The target is a SnoaL-like domain-containing protein from Flavobacteriales, possibly a single domain of it.

Target sequence: MIQSVNGEVNNATLIQSVMSAYCRRLDLQQWEDWRFLMSDDATFEFENVEGQRIAYFNDPTEFIKVCIDHLKDTVTVHHLHNSEILSMDEGSAEVVWAMEDRLYFSKTDSREESYFHGYGHYHISFVKNTEKWLISKLKLKRVRMEQQ

The binder is a 125-residue nanobody, starting from: QVQLQESGGGLVQAGGSLRLSCAASGRINSNYVMGWFRQAPGKEREFVAAISAADDETKYVDSVKGRFTISRDNSKNTVYLEMNSLKPEDTAVYYCGAMYSFFNNFPSERLYRYWGQGTQVTVSS

Predicted starting complex, target first:
Amino acid sequence: MIQSVNGEVNNATLIQSVMSAYCRRLDLQQWEDWRFLMSDDATFEFENVEGQRIAYFNDPTEFIKVCIDHLKDTVTVHHLHNSEILSMDEGSAEVVWAMEDRLYFSKTDSREESYFHGYGHYHISFVKNTEKWLISKLKLKRVRMEQQ
Amino acid sequence: QVQLQESGGGLVQAGGSLRLSCAASGRINSNYVMGWFRQAPGKEREFVAAISAADDETKYVDSVKGRFTISRDNSKNTVYLEMNSLKPEDTAVYYCGAMYSFFNNFPSERLYRYWGQGTQVTVSS
């Protein structure tokens, strides 16, 4: 998490850094450091392209356990794109990112295409705890999913 | 982690019925799709049926539609495959699998992370 250096970093920049770290730490499978981006009561929700909830977690520890099991032997690539700040005050924020991700089996055959390529929007709620912005709610709404 | 154990296989005459069970250890909740696959000798494992834990959406391979029914009982942490009007070509080892609900390609075998050991179904003519 970025801290202020040589001047004041505004909250929008800090929030962007949190979400960037979320994607990078997920891709690097740095699970402990990934957990530090989440508030203790954080929730995680996933919707398919029809808007139906296909997964929900109200416990970050449980969410991370599932990710560890599911992404074993998987290479992930998560990219954030354009963002839209829906609301922001001193201690909370609501931001939407366009995103896409690709998942690959980590076997030695580097010629395999991704087994999953998805597009969607991350709807993220943030809360500020002392001097750190944390994810308090993550909802991924899929627009398109391509699978082999 | 999810561990899966199939039961209910056996020998049955053509036209008969069997009910397969897949008992899970650990949490099976709204976050997993449960599926049945089968493998006949000398053939690749093929998709049979799947049920979404979240909304009970089901999918079936065409050859079993109207004859097979997949269902779940969350209180027993168990998924069932009711097989009616069985045919000799249904003879196979039947495997139960679990896939993270994040994915929506239920027939894709490679997306199922957890598997049981299989149970043999033999349909005699």

The site spans target strands (including F46, I54 to F57, L103, F105, Y115, F116, M145 and Q147), a helical stretch from E62 to L71, and neighbouring loops. Numbering runs sequentially along each chain, not by an antibody scheme. All structures and outcomes here are computed, not measured.

The first mutant changes F to T at position 103, in CDR3, where the phenylalanine rests against target H70, L103, Y115 and F116. The resulting complex is likely tighter than with the starting design. Threonine keeps only the F116 contact, while binder L111 gains target F105. A smaller residue may let the loop settle better. This becomes the working design.

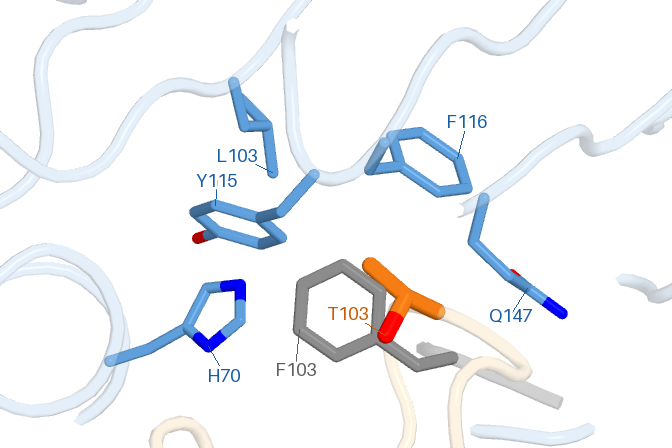
F to T at position 103, with the old side chain gray, the new one orange, and target H70, L103, Y115 and F116 blue. The close-ups each come from a single predicted structure, whose polar contacts are dashed; the text follows the consensus of the predictions, so the two can differ.

In CDR1, R to Y at position 27 replaces an arginine that forms a salt bridge with target E62. With this mutation, affinity will probably fall sharply. Tyrosine finds no lasting contact, which suggests that the charge pairing with the helix matters. Binder R27 stays.

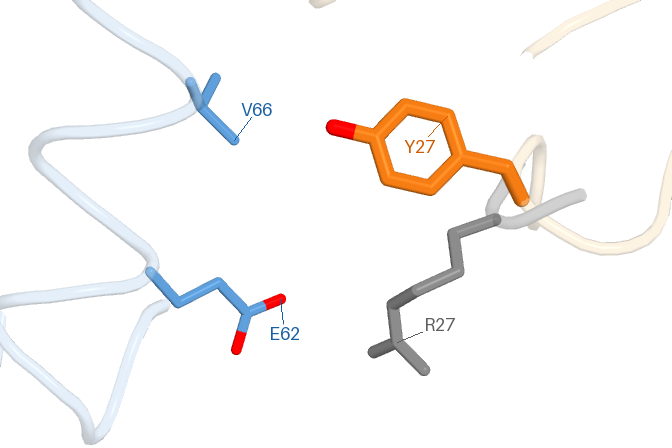
R to Y at position 27, with target E62 and V66.

Two CDR2 mutations come together: A to M at position 54 and D to N at position 55. The alanine touches target I54, and the aspartate hydrogen-bonds to target N48. With the pair, the binder's predicted hold tightens greatly. Methionine lies along target R53, I54, A55 and Y56, and asparagine bonds to the R53 backbone. Wider coverage of the strand and the new bond may both help, though their effects cannot be separated. Both are carried forward.

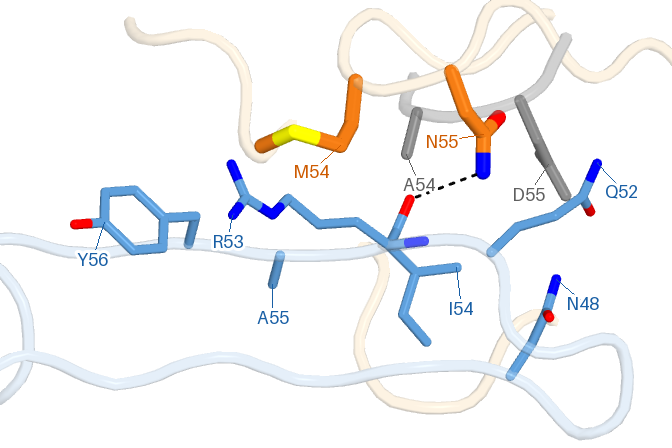
A to M at position 54 and D to N at position 55, with target N48 and Q52 to Y56.

T to P at position 103 replaces a threonine that touches target F116 and bonds through its backbone to target Q147. The mutation seems to diminish predicted affinity. Proline contacts target H70, L103 and F116, but the Q147 bond goes. Binder F102 trades packing on target H70 for a backbone bond to it, and binder N104 and R113 lose links to target M145 and K72. The rigid ring may distort the loop, and threonine stays.

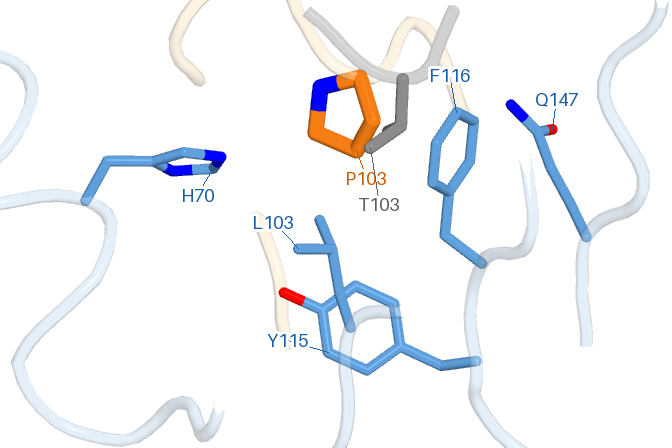
T to P at position 103, with target H70, L103, F116 and Q147.

A mutant with R to I at position 110 is built from the working design, whose CDR3 arginine leans on target F105. It is predicted to be the weaker binder. Isoleucine also leans on F105, so the contacts do not explain the loss. Arginine is retained.

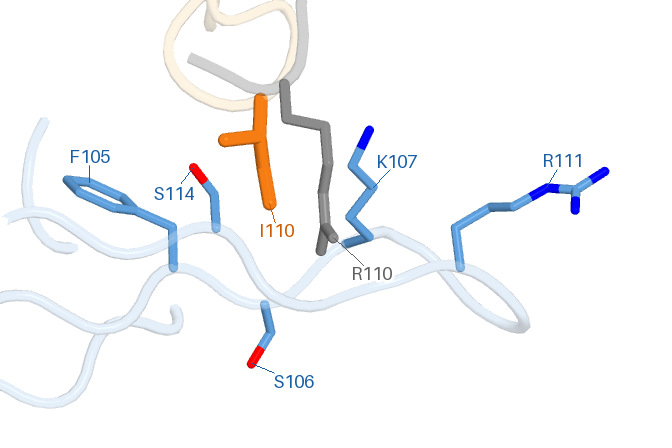
R to I at position 110, with target F105, S106, K107 and R111.

F to V at position 102 shrinks a CDR3 side chain that sits among target F46, A55, F57, V66 and H70. Expected affinity afterwards: about unchanged. Valine keeps F46 and A55. Binder T103 shifts from target F116 to H70, binder N104 shifts from target M145 to I54, and binder R113 loses its bond to the target K72 backbone. The new contacts may offset the lost ones. The working design keeps phenylalanine.

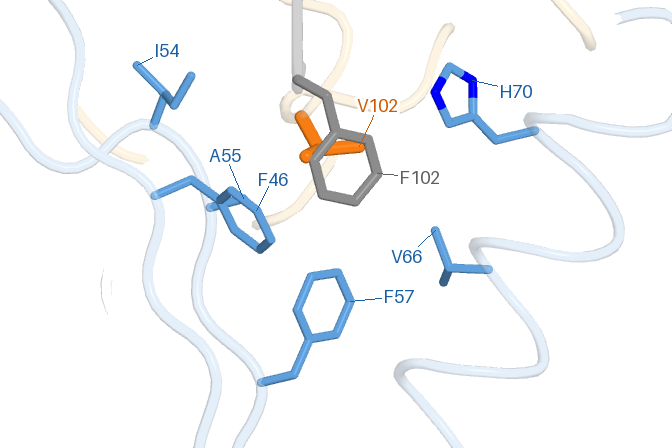
F to V at position 102, with target F46, A55, F57, V66 and H70.

F to S at position 102 takes the same ring out of that largely hydrophobic patch. The complex is likely far looser than with the working design. The mutant cannot be placed reliably on the target, so its contacts are unknown. Since valine is tolerated, serine is probably too small or too polar for this spot. It is dropped.

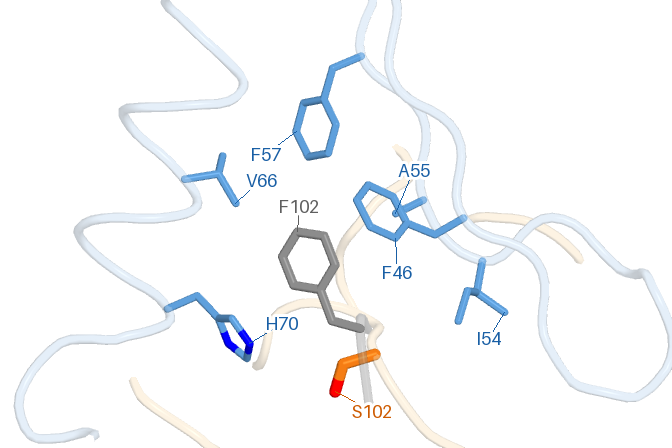
F to S at position 102, overlaid on the working design's pose, with target F46, A55, F57, V66 and H70.

The next mutant combines F to L at position 102, N to I at position 105 and R to K at position 113, all in CDR3. The phenylalanine occupies the hydrophobic patch, the asparagine bonds to target Q147, and the arginine bonds to the backbone of target H70 and K72. With these mutations, affinity will probably drop steeply. Leucine reaches only target F46, while isoleucine and lysine merely graze target Q147 and D69. Binder R27 loses its salt bridge and binder N55 its backbone partner, hinting that the whole nanobody shifts. No single mutation can be blamed, and none is kept.

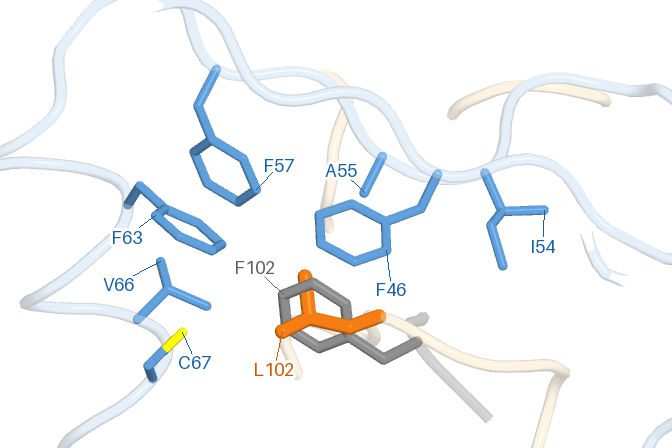
F to L at position 102, with target F46, F57, F63 and V66.

Adjacent CDR3 residues change together: S to T at position 101, F to P at position 102 and T to G at position 103. The serine bonds to the target I54 backbone, the phenylalanine fills the patch, and the threonine contacts target F116 and Q147. The modelled hold loosens markedly. The new threonine skims target A55 and H70, proline meets only H70, and glycine has no stable partner. Binder N55 and Y100 also lose hydrogen bonds. Proline beside glycine plausibly reshapes the loop, and the set is discarded.

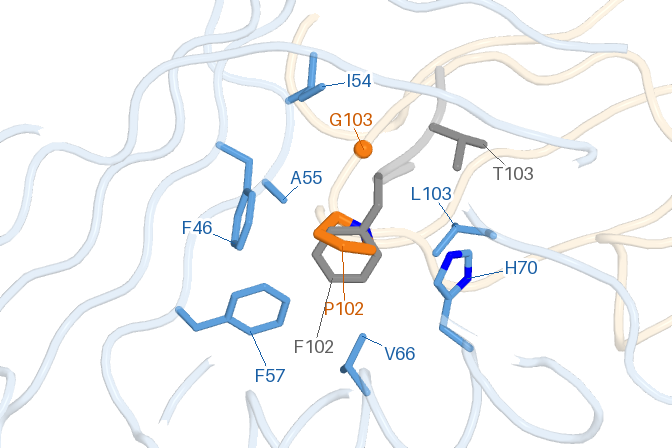
F to P at position 102 and T to G at position 103, with target F46, F57, H70 and L103.

R to L at position 110 again replaces the arginine lying against target F105. This appears to reduce computed affinity. Leucine keeps that contact, and binder E57 gains a bond to target N48, so the contacts again offer no explanation. With isoleucine faring similarly, arginine's charge or reach may matter. It stays.

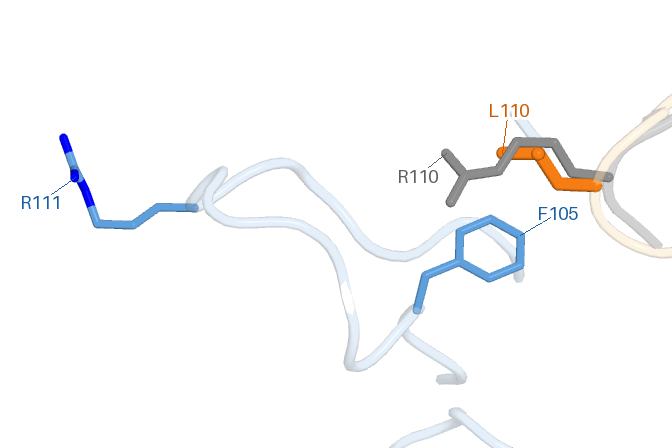
R to L at position 110, with target F105 and R111.

Another CDR3 mutant carries S to A at position 101, P to D at position 107 and Y to T at position 114. The serine bonds to the target I54 backbone, the proline has no regular partner, and the tyrosine touches and bonds to target D69. This mutant is predicted to be the stronger binder. Alanine only brushes target I54 and A55, and threonine makes no lasting contact, but aspartate bonds to target Q147, as does binder K59. Binder N105 moves from Q147 to the target Y115 backbone, and binder F102 leaves target A55. The new polar network may outweigh the lost bonds. All three mutations enter the working design.

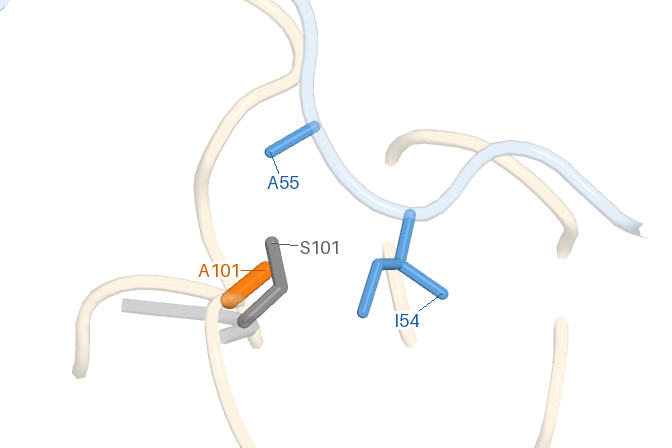
S to A at position 101, with target I54 and A55.

Next come E to T at position 57, in CDR2, with A to V at position 101 and N to D at position 105. The glutamate grazes target N48, the alanine grazes target I54 and A55, and the asparagine bonds to the target Y115 backbone while touching F116. Predicted affinity afterwards: much reduced. Threonine and valine make only faint contacts. Aspartate moves against target Q147, which loses its bonds to binder K59 and D107, and binder Y100 loses its bond to target D69. A second negative charge near binder D107 may upset the network, though this is not tested alone. The working design stands.

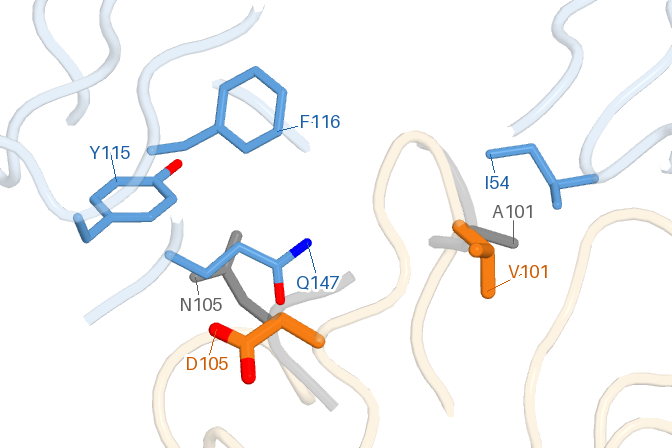
N to D at position 105 and A to V at position 101, with target I54, Y115, F116 and Q147.

Y to L at position 100, N to L at position 105 and L to N at position 111 are tried together in CDR3. The tyrosine lies on target V66, D69 and H70 and bonds to D69. The asparagine contacts target Y115 and F116, and the leucine target F105 and Y115. The complex is likely much looser than with the working design. Binder L100 keeps V66 and H70, binder L105 touches target F116 and Q147, and binder N111 hardly reaches the target. Bonds from binder K59 and R113 also go. Lost hydrogen bonds and poorer cover of the aromatic surface probably share the blame. None is adopted.

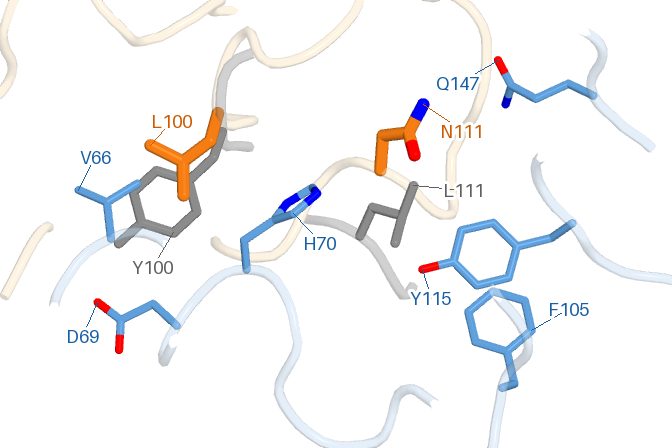
Y to L at position 100 and L to N at position 111, with target V66, D69, H70, F105 and Y115.

A mutant spanning all three CDRs has N to K at position 29, M to E at position 54 and F to I at position 102. The asparagine skims target E62, the methionine covers target R53 to A55, and the phenylalanine now meets target F46, F57, F63, V66 and H70. Affinity will probably decrease a great deal. Lysine and glutamate form salt bridges with target E62 and R53, as does binder E109 with target R111. However, isoleucine misses F63 and V66, and binder N31 loses target A55 and the Y56 backbone. The added charge pairs apparently cannot make up for the poorer fit, and the mutant is set aside.

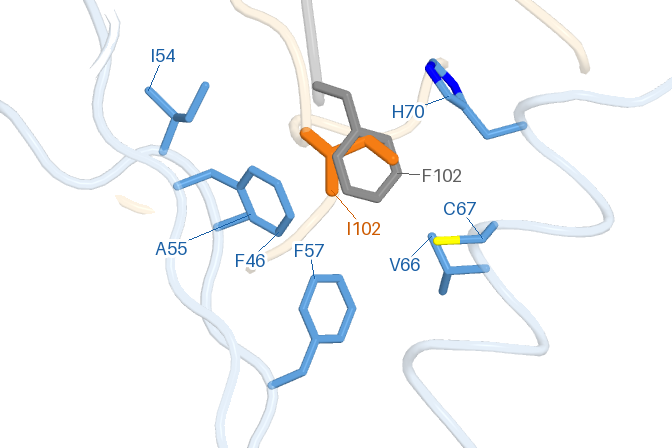
F to I at position 102, with target F46, F57, V66 and H70.

N to S at position 55 is combined with Y to N at position 100 and R to M at position 110. The old residues engage, respectively, the target R53 backbone, the target helix around D69, and target F105. The expected hold loosens considerably. Serine only brushes target Q52 and R53, asparagine keeps just target V66, and methionine touches target F105 and K107. Binder N105 and L111 both lose target Y115, and binder K59 loses target Q147. The shorter side chains at 55 and 100 may fall short of their partners, but the effects are entangled. The working design is unchanged.

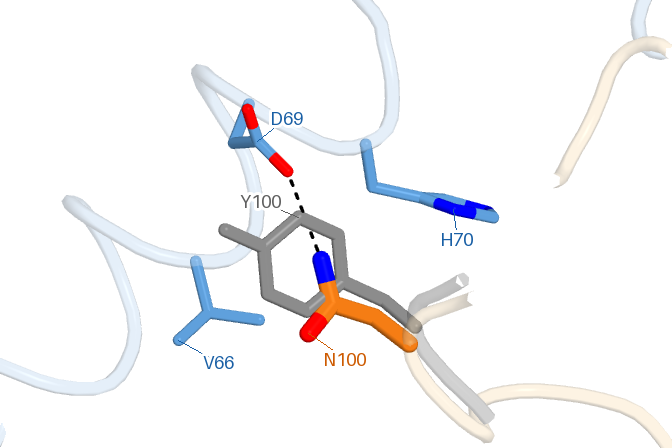
Y to N at position 100, with target V66, D69 and H70.

The best design carries A to M at position 54, D to N at 55, S to A at 101, F to T at 103, P to D at 107 and Y to T at 114. It is predicted to bind far better than the start, with a confidently modelled interface.

Final sequence: QVQLQESGGGLVQAGGSLRLSCAASGRINSNYVMGWFRQAPGKEREFVAAISAMNDETKYVDSVKGRFTISRDNSKNTVYLEMNSLKPEDTAVYYCGAMYAFTNNFDSERLYRTWGQGTQVTVSS

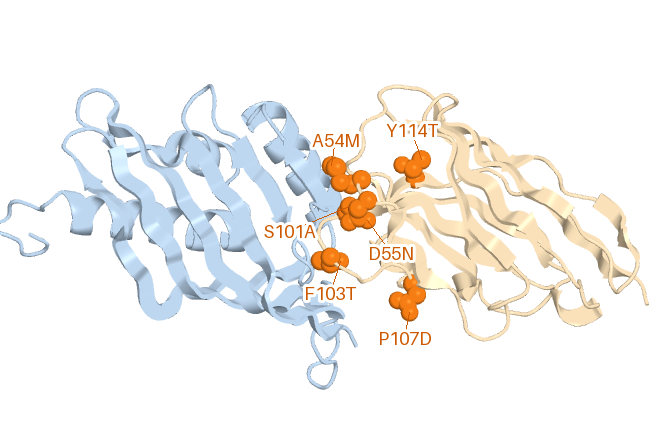
The whole final complex, with the target pale blue, the binder pale orange, and side chains that differ from the start as orange spheres.

The predictions favor a hydrophobic centre surrounded by polar anchors. Binder position 102 wants a nonpolar side chain against the patch around target F46, with phenylalanine and valine about equal. Threonine is preferred to phenylalanine or proline at binder 103, and arginine is favored at 27, opposite target E62, and at 110, beside target F105.

Evidence from combined mutations is less certain. It supports binder M54 and N55 along target R53 to A55, binder Y100 on the helix, binder L111 on target F105 and Y115, and binder R113 at the helix end. It also supports a network linking binder K59, N105 and D107 to target Q147 and Y115. The predictions argue against serine at binder 102, proline at 103 and branched aliphatic residues at 110, and against trading close packing or established hydrogen bonds for extra salt bridges.